Student: The target is an ImuA family protein from Myxococcaceae: MRQLQAAPRRALSVLRTGVDAVDALLPQGGLPLGTSVELCGEAASGRTSLALRAVASAHRELRLCAWVDGPKELYPPAAAALGVDLERLLVVRPRAFAQRVWSTVQLARSGAFTAVVLDLTHGVGAPGRPERLALTEARKLVDAATRGGTLVLLLTSPEAPADGLARLRLEARGVQG

The starting minibinder is: GFLFNSENDSPEMRKKKKIALDVIEKMLEEFLKSDDEDDEFEILPTKGINDINDIKNYTVKELLELFKKLKAEKEKQ

Computed backbone of the complex, before any changes:
Amino acid sequence: MRQLQAAPRRALSVLRTGVDAVDALLPQGGLPLGTSVELCGEAASGRTSLALRAVASAHRELRLCAWVDGPKELYPPAAAALGVDLERLLVVRPRAFAQRVWSTVQLARSGAFTAVVLDLTHGVGAPGRPERLALTEARKLVDAATRGGTLVLLLTSPEAPADGLARLRLEARGVQG
Amino acid sequence: GFLFNSENDSPEMRKKKKIALDVIEKMLEEFLKSDDEDDEFEILPTKGINDINDIKNYTVKELLELFKKLKAEKEKQ
Repeated sequence: MRQLQAAPRRALSVLRTGVDAVDALLPQGGLPLGTSVELCGEAASGRTSLALRAVASAHRELRLCAWVDGPKELYPPAAAALGVDLERLLVVRPRAFAQRVWSTVQLARSGAFTAVVLDLTHGVGAPGRPERLALTEARKLVDAATRGGTLVLLLTSPEAPADGLARLRLEARGVQG
Repeated sequence: GFLFNSENDSPEMRKKKKIALDVIEKMLEEFLKSDDEDDEFEILPTKGINDINDIKNYTVKELLELFKKLKAEKEKQ
């Protein structure tokens, strides 16, 4: 009988959020790498903080992450307060929606980042509508995630969810720690 | 930091940082082809955030030139 060769010991199959109540709901105790996950919630729901905590979790293992911040909601001092290592986080702020999706695909497929966050929200009190993914865009994101072994983390709001377009969906409603 | 190799970086991490710089360069080159030269492309500073306004002062062209220089310096080492 041939023995299985040792798998790479540091390959993460999941990325924990660091919030026990959330991680306990996930099939393997964390967000699956190599696919897309939607974090849906209203502005005050803690959806963005949850994504930042997952990034901080990757940073504690000295991994790189990226954040595509179309609405410019990410505030670096607040991210650092949640444990994000700003020297390991790439923030990209393309203006056009198509460029935000394209950038996320390039980052995710590269294999350099454990997690890439795509913010599809408008933030607290922002005017206008949240952006919506088309089916073809969602397929590109999943394919890129698979190729790079990357968690693609989509932040959405309830009025414009990516429901049915991500491989896993979480809804944040003010998670109590 | 992210843009520069650390003495403590593993060979695997050095490779990932090089890949990240290559992706950033490709993204900046693509954005430079756009008619919209107003696109902002921010990279958080390696030394923290003492002056966050300086992060937003770079044009896409200036960032591309910076990244080409950083990439060339890493290849010499």

Tutor: All structures and outcomes here are computed predictions, untested by experiment.

Student: Do the binder substitutions A20W and L44F do anything to predicted binding?

Tutor: Yes, they weaken it greatly. Binder A20, in the first helix, rests against target F113, while strand residue L44 meets target P76, L86, L89 and V91. The variant has no reliable docked structure. Crowding is plausible, but either substitution could be responsible.

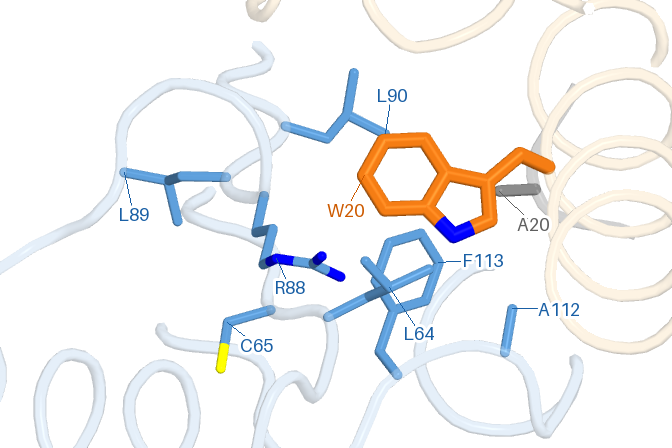
A20W near target L64, L90 and F113, with the old side chain gray, the new one orange and target residues blue. Only one of the repeated predictions is pictured each time, with dashes for its possible hydrogen bonds; the text counts only contacts that most of the models share.

Student: Is the D36N, D39N, E42D variant predicted to improve on the starting design?

Tutor: No, it is roughly equal. In the binder's second helix, N36 gives up a salt bridge to target R95, and N39 a hydrogen bond to target Q99. On the strand, D42 trades its salt bridge with target R93 for a backbone hydrogen bond. These side-chain links seem dispensable.

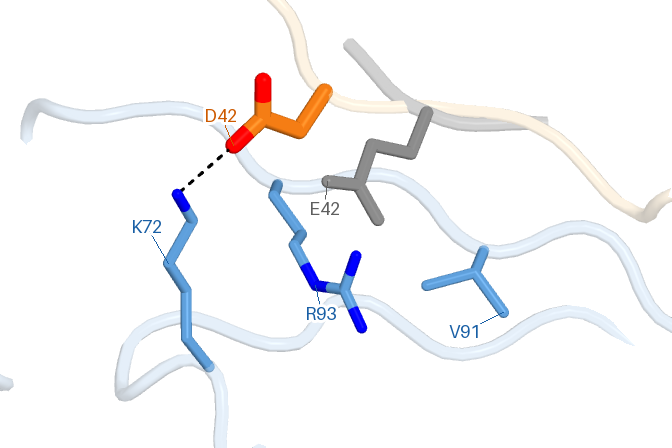
E42D with target K72, V91 and R93.

Student: My colleague expects K16L with E40D to bind more poorly than the best design so far. Is that so?

Tutor: No, predicted binding is comparable. Leucine at helix position 16 cannot make lysine's hydrogen bond to the backbone of target G111. D40 stays acidic and keeps the salt bridge to target K72.

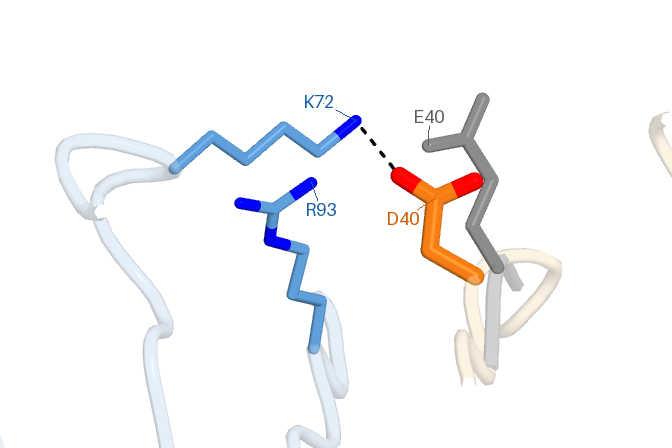
E40D with target K72 and R93.

Student: Do F31V, D39K and P45L change predicted binding?

Tutor: Yes, they strengthen it, and all are carried forward. Binder F31 lies against target P94, Q99 and W102, whereas the smaller valine only grazes Q99. K39 loses the hydrogen bond to Q99, and position 45 has no lasting contact either way. However, binder E40 gains a backbone hydrogen bond with target R95, and binder F41 reaches target P94. The strand may settle better, though no single substitution can be credited.

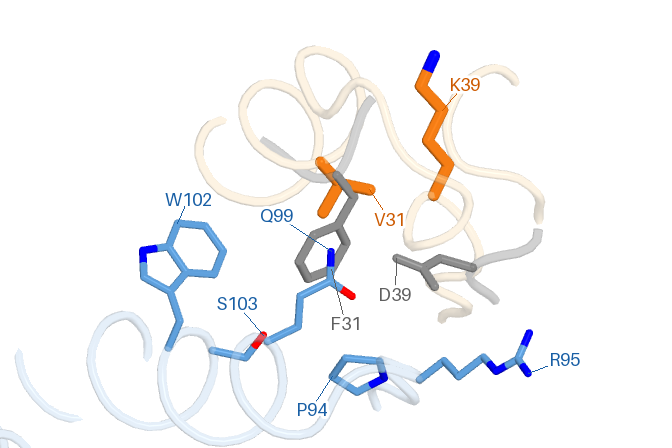
F31V and D39K with target P94, R95, Q99 and W102.

Student: Is D38Y with I49K a predicted improvement on the best design so far?

Tutor: Yes, a large one, and both stay. In a binder loop, I49 only brushes target E87, while K49 hydrogen-bonds to it through the backbone. Position 38 makes no lasting contact before or after. Elsewhere, binder F2, V23 and V31 gain contact with target F113, S110 and W102, respectively. The local changes alone hardly explain so large a gain.

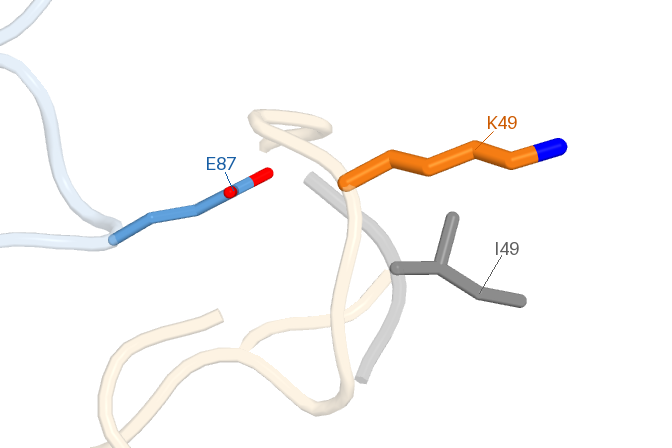
I49K with target E87.

Student: Would M13L, Y38D and F41M bind more poorly, as my colleague thinks?

Tutor: Yes, the prediction agrees. Binder L13 keeps methionine's contact with target L64, and the restored D38 gains contacts with target A96 and Q99. But where F41 covers target V92 and P94, methionine reaches only P94. A flat ring may fill that patch better, though undoing D38Y could also matter.

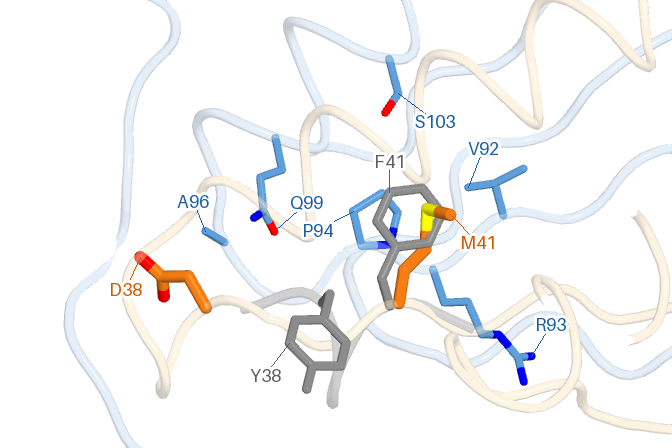
F41M and Y38D with target V92, P94, A96 and Q99.

Student: Do K16I, E42Q and N50Q affect predicted binding?

Tutor: Yes, they weaken it. I16 adds contact with target L64 but loses the bond to target G111. Uncharged Q42 keeps its backbone bond to target R93 but drops the salt bridge E42 now makes with target K72. In the loop, Q50 bonds to target V84 instead of L86 and E87. These losses may add up.

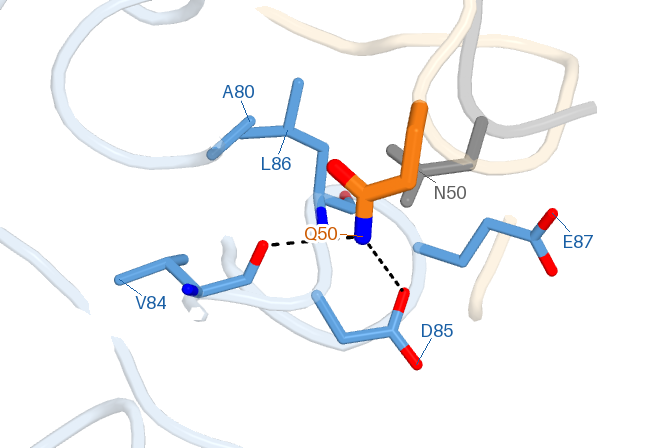
N50Q with target V84, L86 and E87.

Student: Is E30H with E40Y predicted to be an improvement?

Tutor: No, a big step backward. Helix position 30 touches target W102 either way. Binder E40 holds target R95 through packing, a salt bridge and a backbone hydrogen bond, and tyrosine loses all of these. That seems the likelier cause, although H30 is not tested alone.

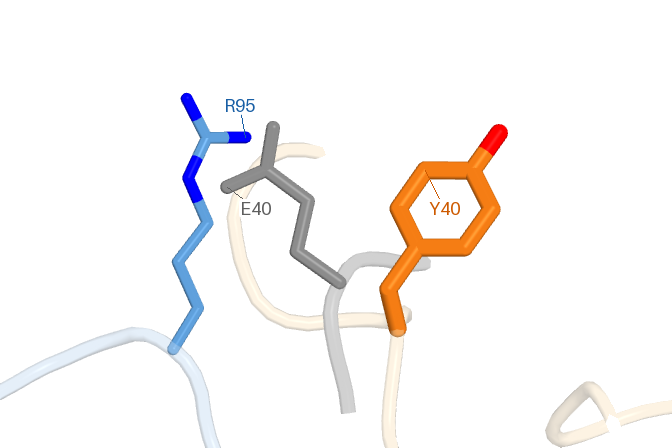
E40Y with target R95.

Student: My colleague suspects L44G with T46S binds more poorly. Is that true?

Tutor: No, it is predicted to bind more strongly, and becomes the best design so far. G44 sheds leucine's packing against target V91 and R93 but keeps the backbone hydrogen bond to V91. S46 touches target E87 as well as L86. Binder I55 now reaches target V91, and binder F41 reaches target Q99, so smaller strand residues may let neighbors move closer.

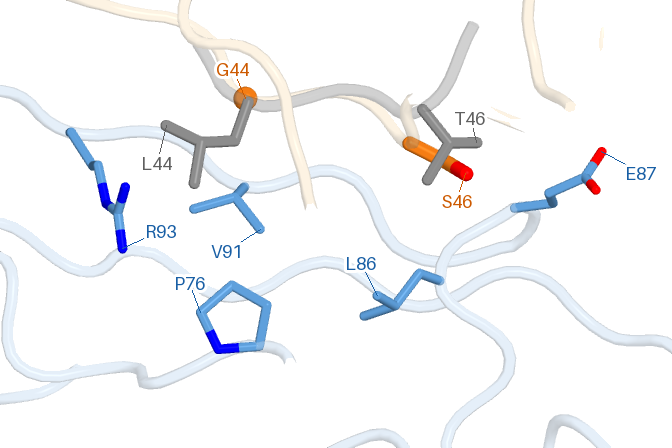
L44G and T46S with target L86, E87, V91 and R93.

Student: Do M13E, E37D and D54N do anything to predicted binding?

Tutor: Not really, they are neutral. Binder position 13 shifts from target L64 to L62, D37 comes closer to target Q99, and position 54 still just skims target P76 and L86. These look like tolerant positions at the rim.

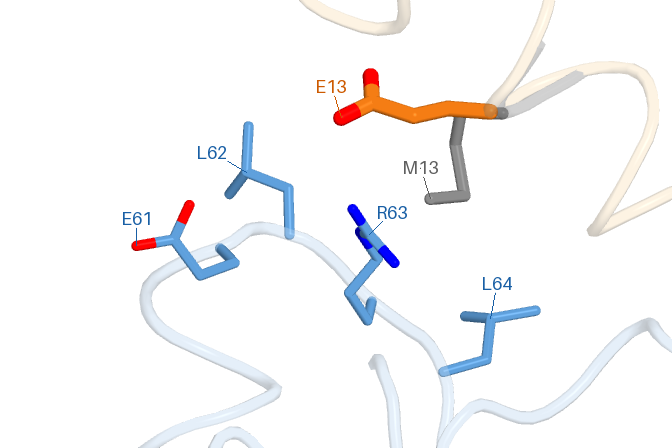
M13E with target L62, R63 and L64.

Student: Does M27F with D54Y improve on the best design so far in the prediction?

Tutor: No, it is far worse. Binder M27 sits against W102, S103, Q106 and L107 on a target helix. Phenylalanine keeps these and adds target V92, but binder V31 loses target W102 and binder F41 loses target Q99. The rigid ring may displace its neighbors. Y54 hardly meets the target, yet cannot be ruled out.

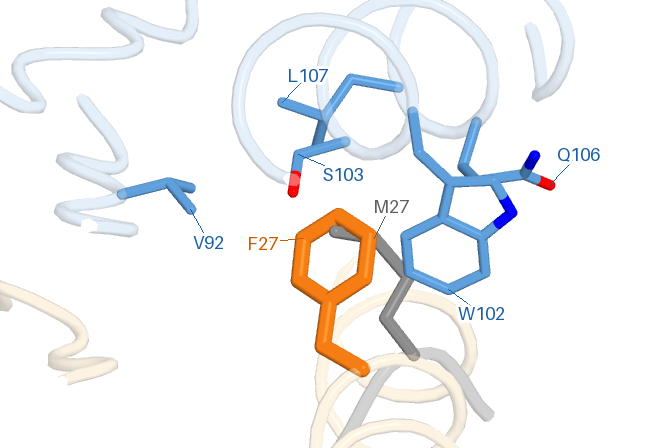
M27F with target V92, W102, S103, Q106 and L107.

Student: Is my colleague right to expect poorer binding from K16E, K17G and E40D?

Tutor: No, the prediction is comparable. E16 swaps contacts with target G111 and A112 for a salt bridge to target R63. Position 17 stays marginal, and D40 preserves every link to target R95. Near the binder's N-terminus, F4 takes over from F2 against target L64 and R88.

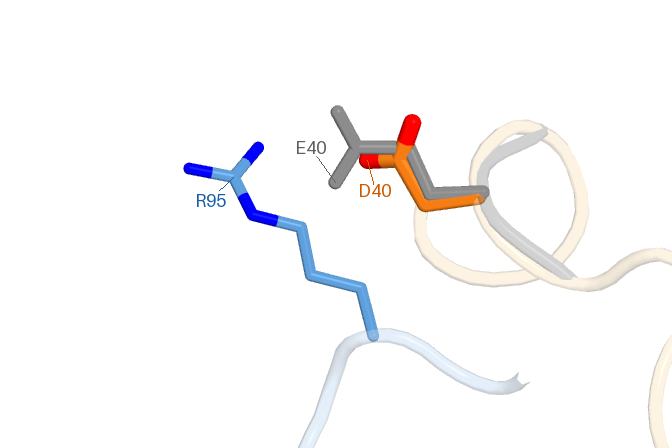
E40D with target R95.

Student: Do F41Y and L45V alter predicted binding?

Tutor: Not appreciably. Tyrosine keeps the ring against target V92, P94 and Q99, and its hydroxyl adds a hydrogen bond to target S103 without evident benefit. Binder position 45 only grazes target L90 either way.

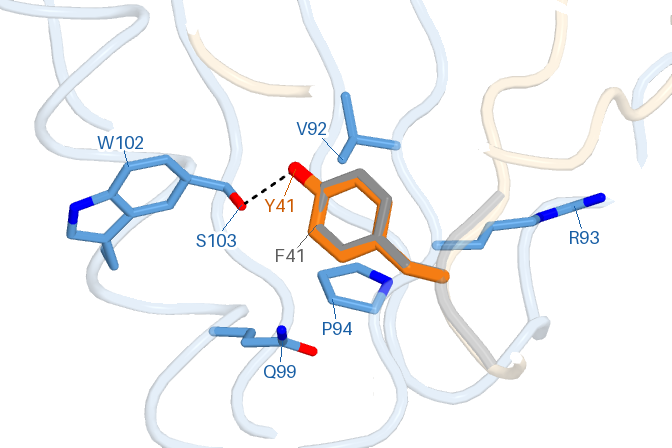
F41Y with target V92, P94, Q99 and S103.

Student: Is A20R with I43W a predicted improvement?

Tutor: No, it is a large step backward. Binder A20 fits against target F113, and strand residue I43 against target V92. With both enlarged, the model finds no trustworthy docking, so new contacts cannot be read. Either site may lack room.

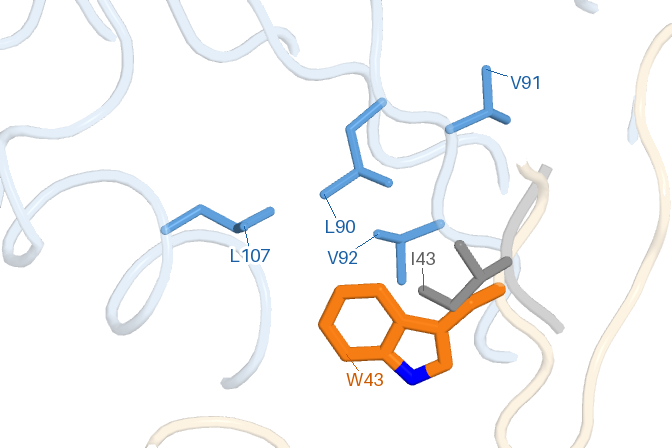
I43W with target L90, V92 and L107.

Student: My colleague thinks S34N with F41Q would bind more poorly. Would it?

Tutor: Yes, much more poorly in the prediction. Loop position 34 loses only a faint touch on target Q99. Polar Q41 keeps target P94 but loses V92 and Q99, and binder E40 loses its backbone bond to target R95. Together with the methionine and tyrosine variants, this suggests position 41 needs a ring.

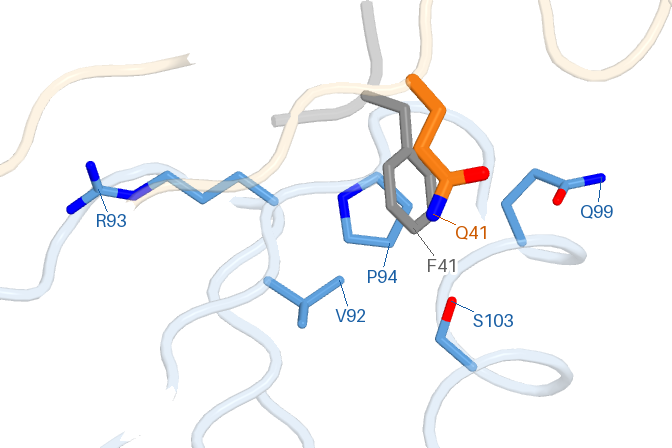
F41Q with target V92, P94 and Q99.

Student: Do I43Y and G48H do anything to predicted binding?

Tutor: Yes, they weaken it greatly. Y43 still touches target V92, and loop position 48 remains barely within reach of target E87, so contacts explain little. The ring may fit poorly, or the loop may need glycine's flexibility.

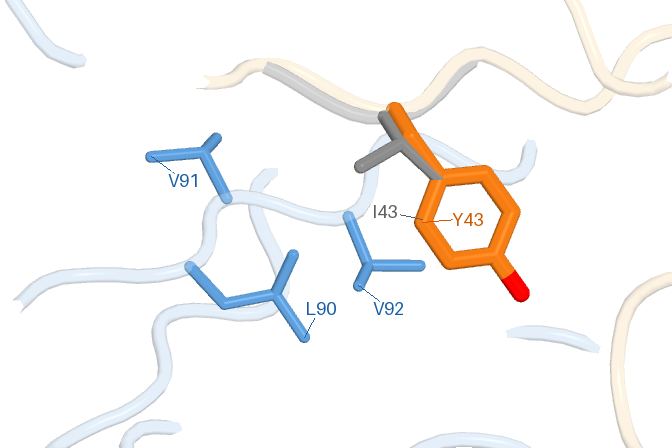
I43Y with target L90, V91 and V92.

Student: Which design is best overall?

Tutor: The one carrying F31V, D38Y, D39K, L44G, P45L, T46S and I49K. It is predicted to bind far better than the start, with a confidently modelled interface: GFLFNSENDSPEMRKKKKIALDVIEKMLEEVLKSDDEYKEFEIGLSKGKNDINDIKNYTVKELLELFKKLKAEKEKQ

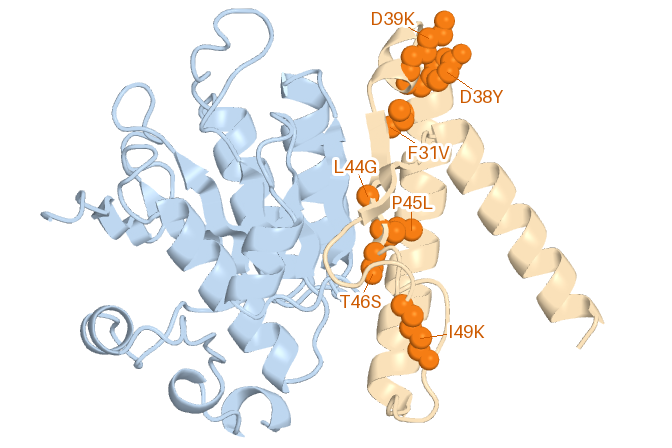
The final complex, with the target pale blue, the binder pale orange and side chains that differ from the start as orange spheres.

Student: What does this target want from a binder?

Tutor: The predictions favor a helix and a strand covering a largely hydrophobic surface. On the binder's helix, they favor small A20 against target F113, flexible M27 against the helix bearing target W102 and L107, and aliphatic residues at 19, 23, 24 and 31. Binder F2 adds packing around target L64 and L90.

Binder residues 40, 42 and 44 make backbone hydrogen bonds with target R95, R93 and V91. Here the predictions favor an acid at 40, phenylalanine or tyrosine at 41, isoleucine at 43, and the small pair G44 and S46, with E42 facing target K72. Binder positions 13 and 16 seem more forgiving.

They disfavor bulk at binder position 20, rings at 27, 40 or 43, and losing the ring at 41. Each of these lessons is an inference, because every variant changes several residues at once.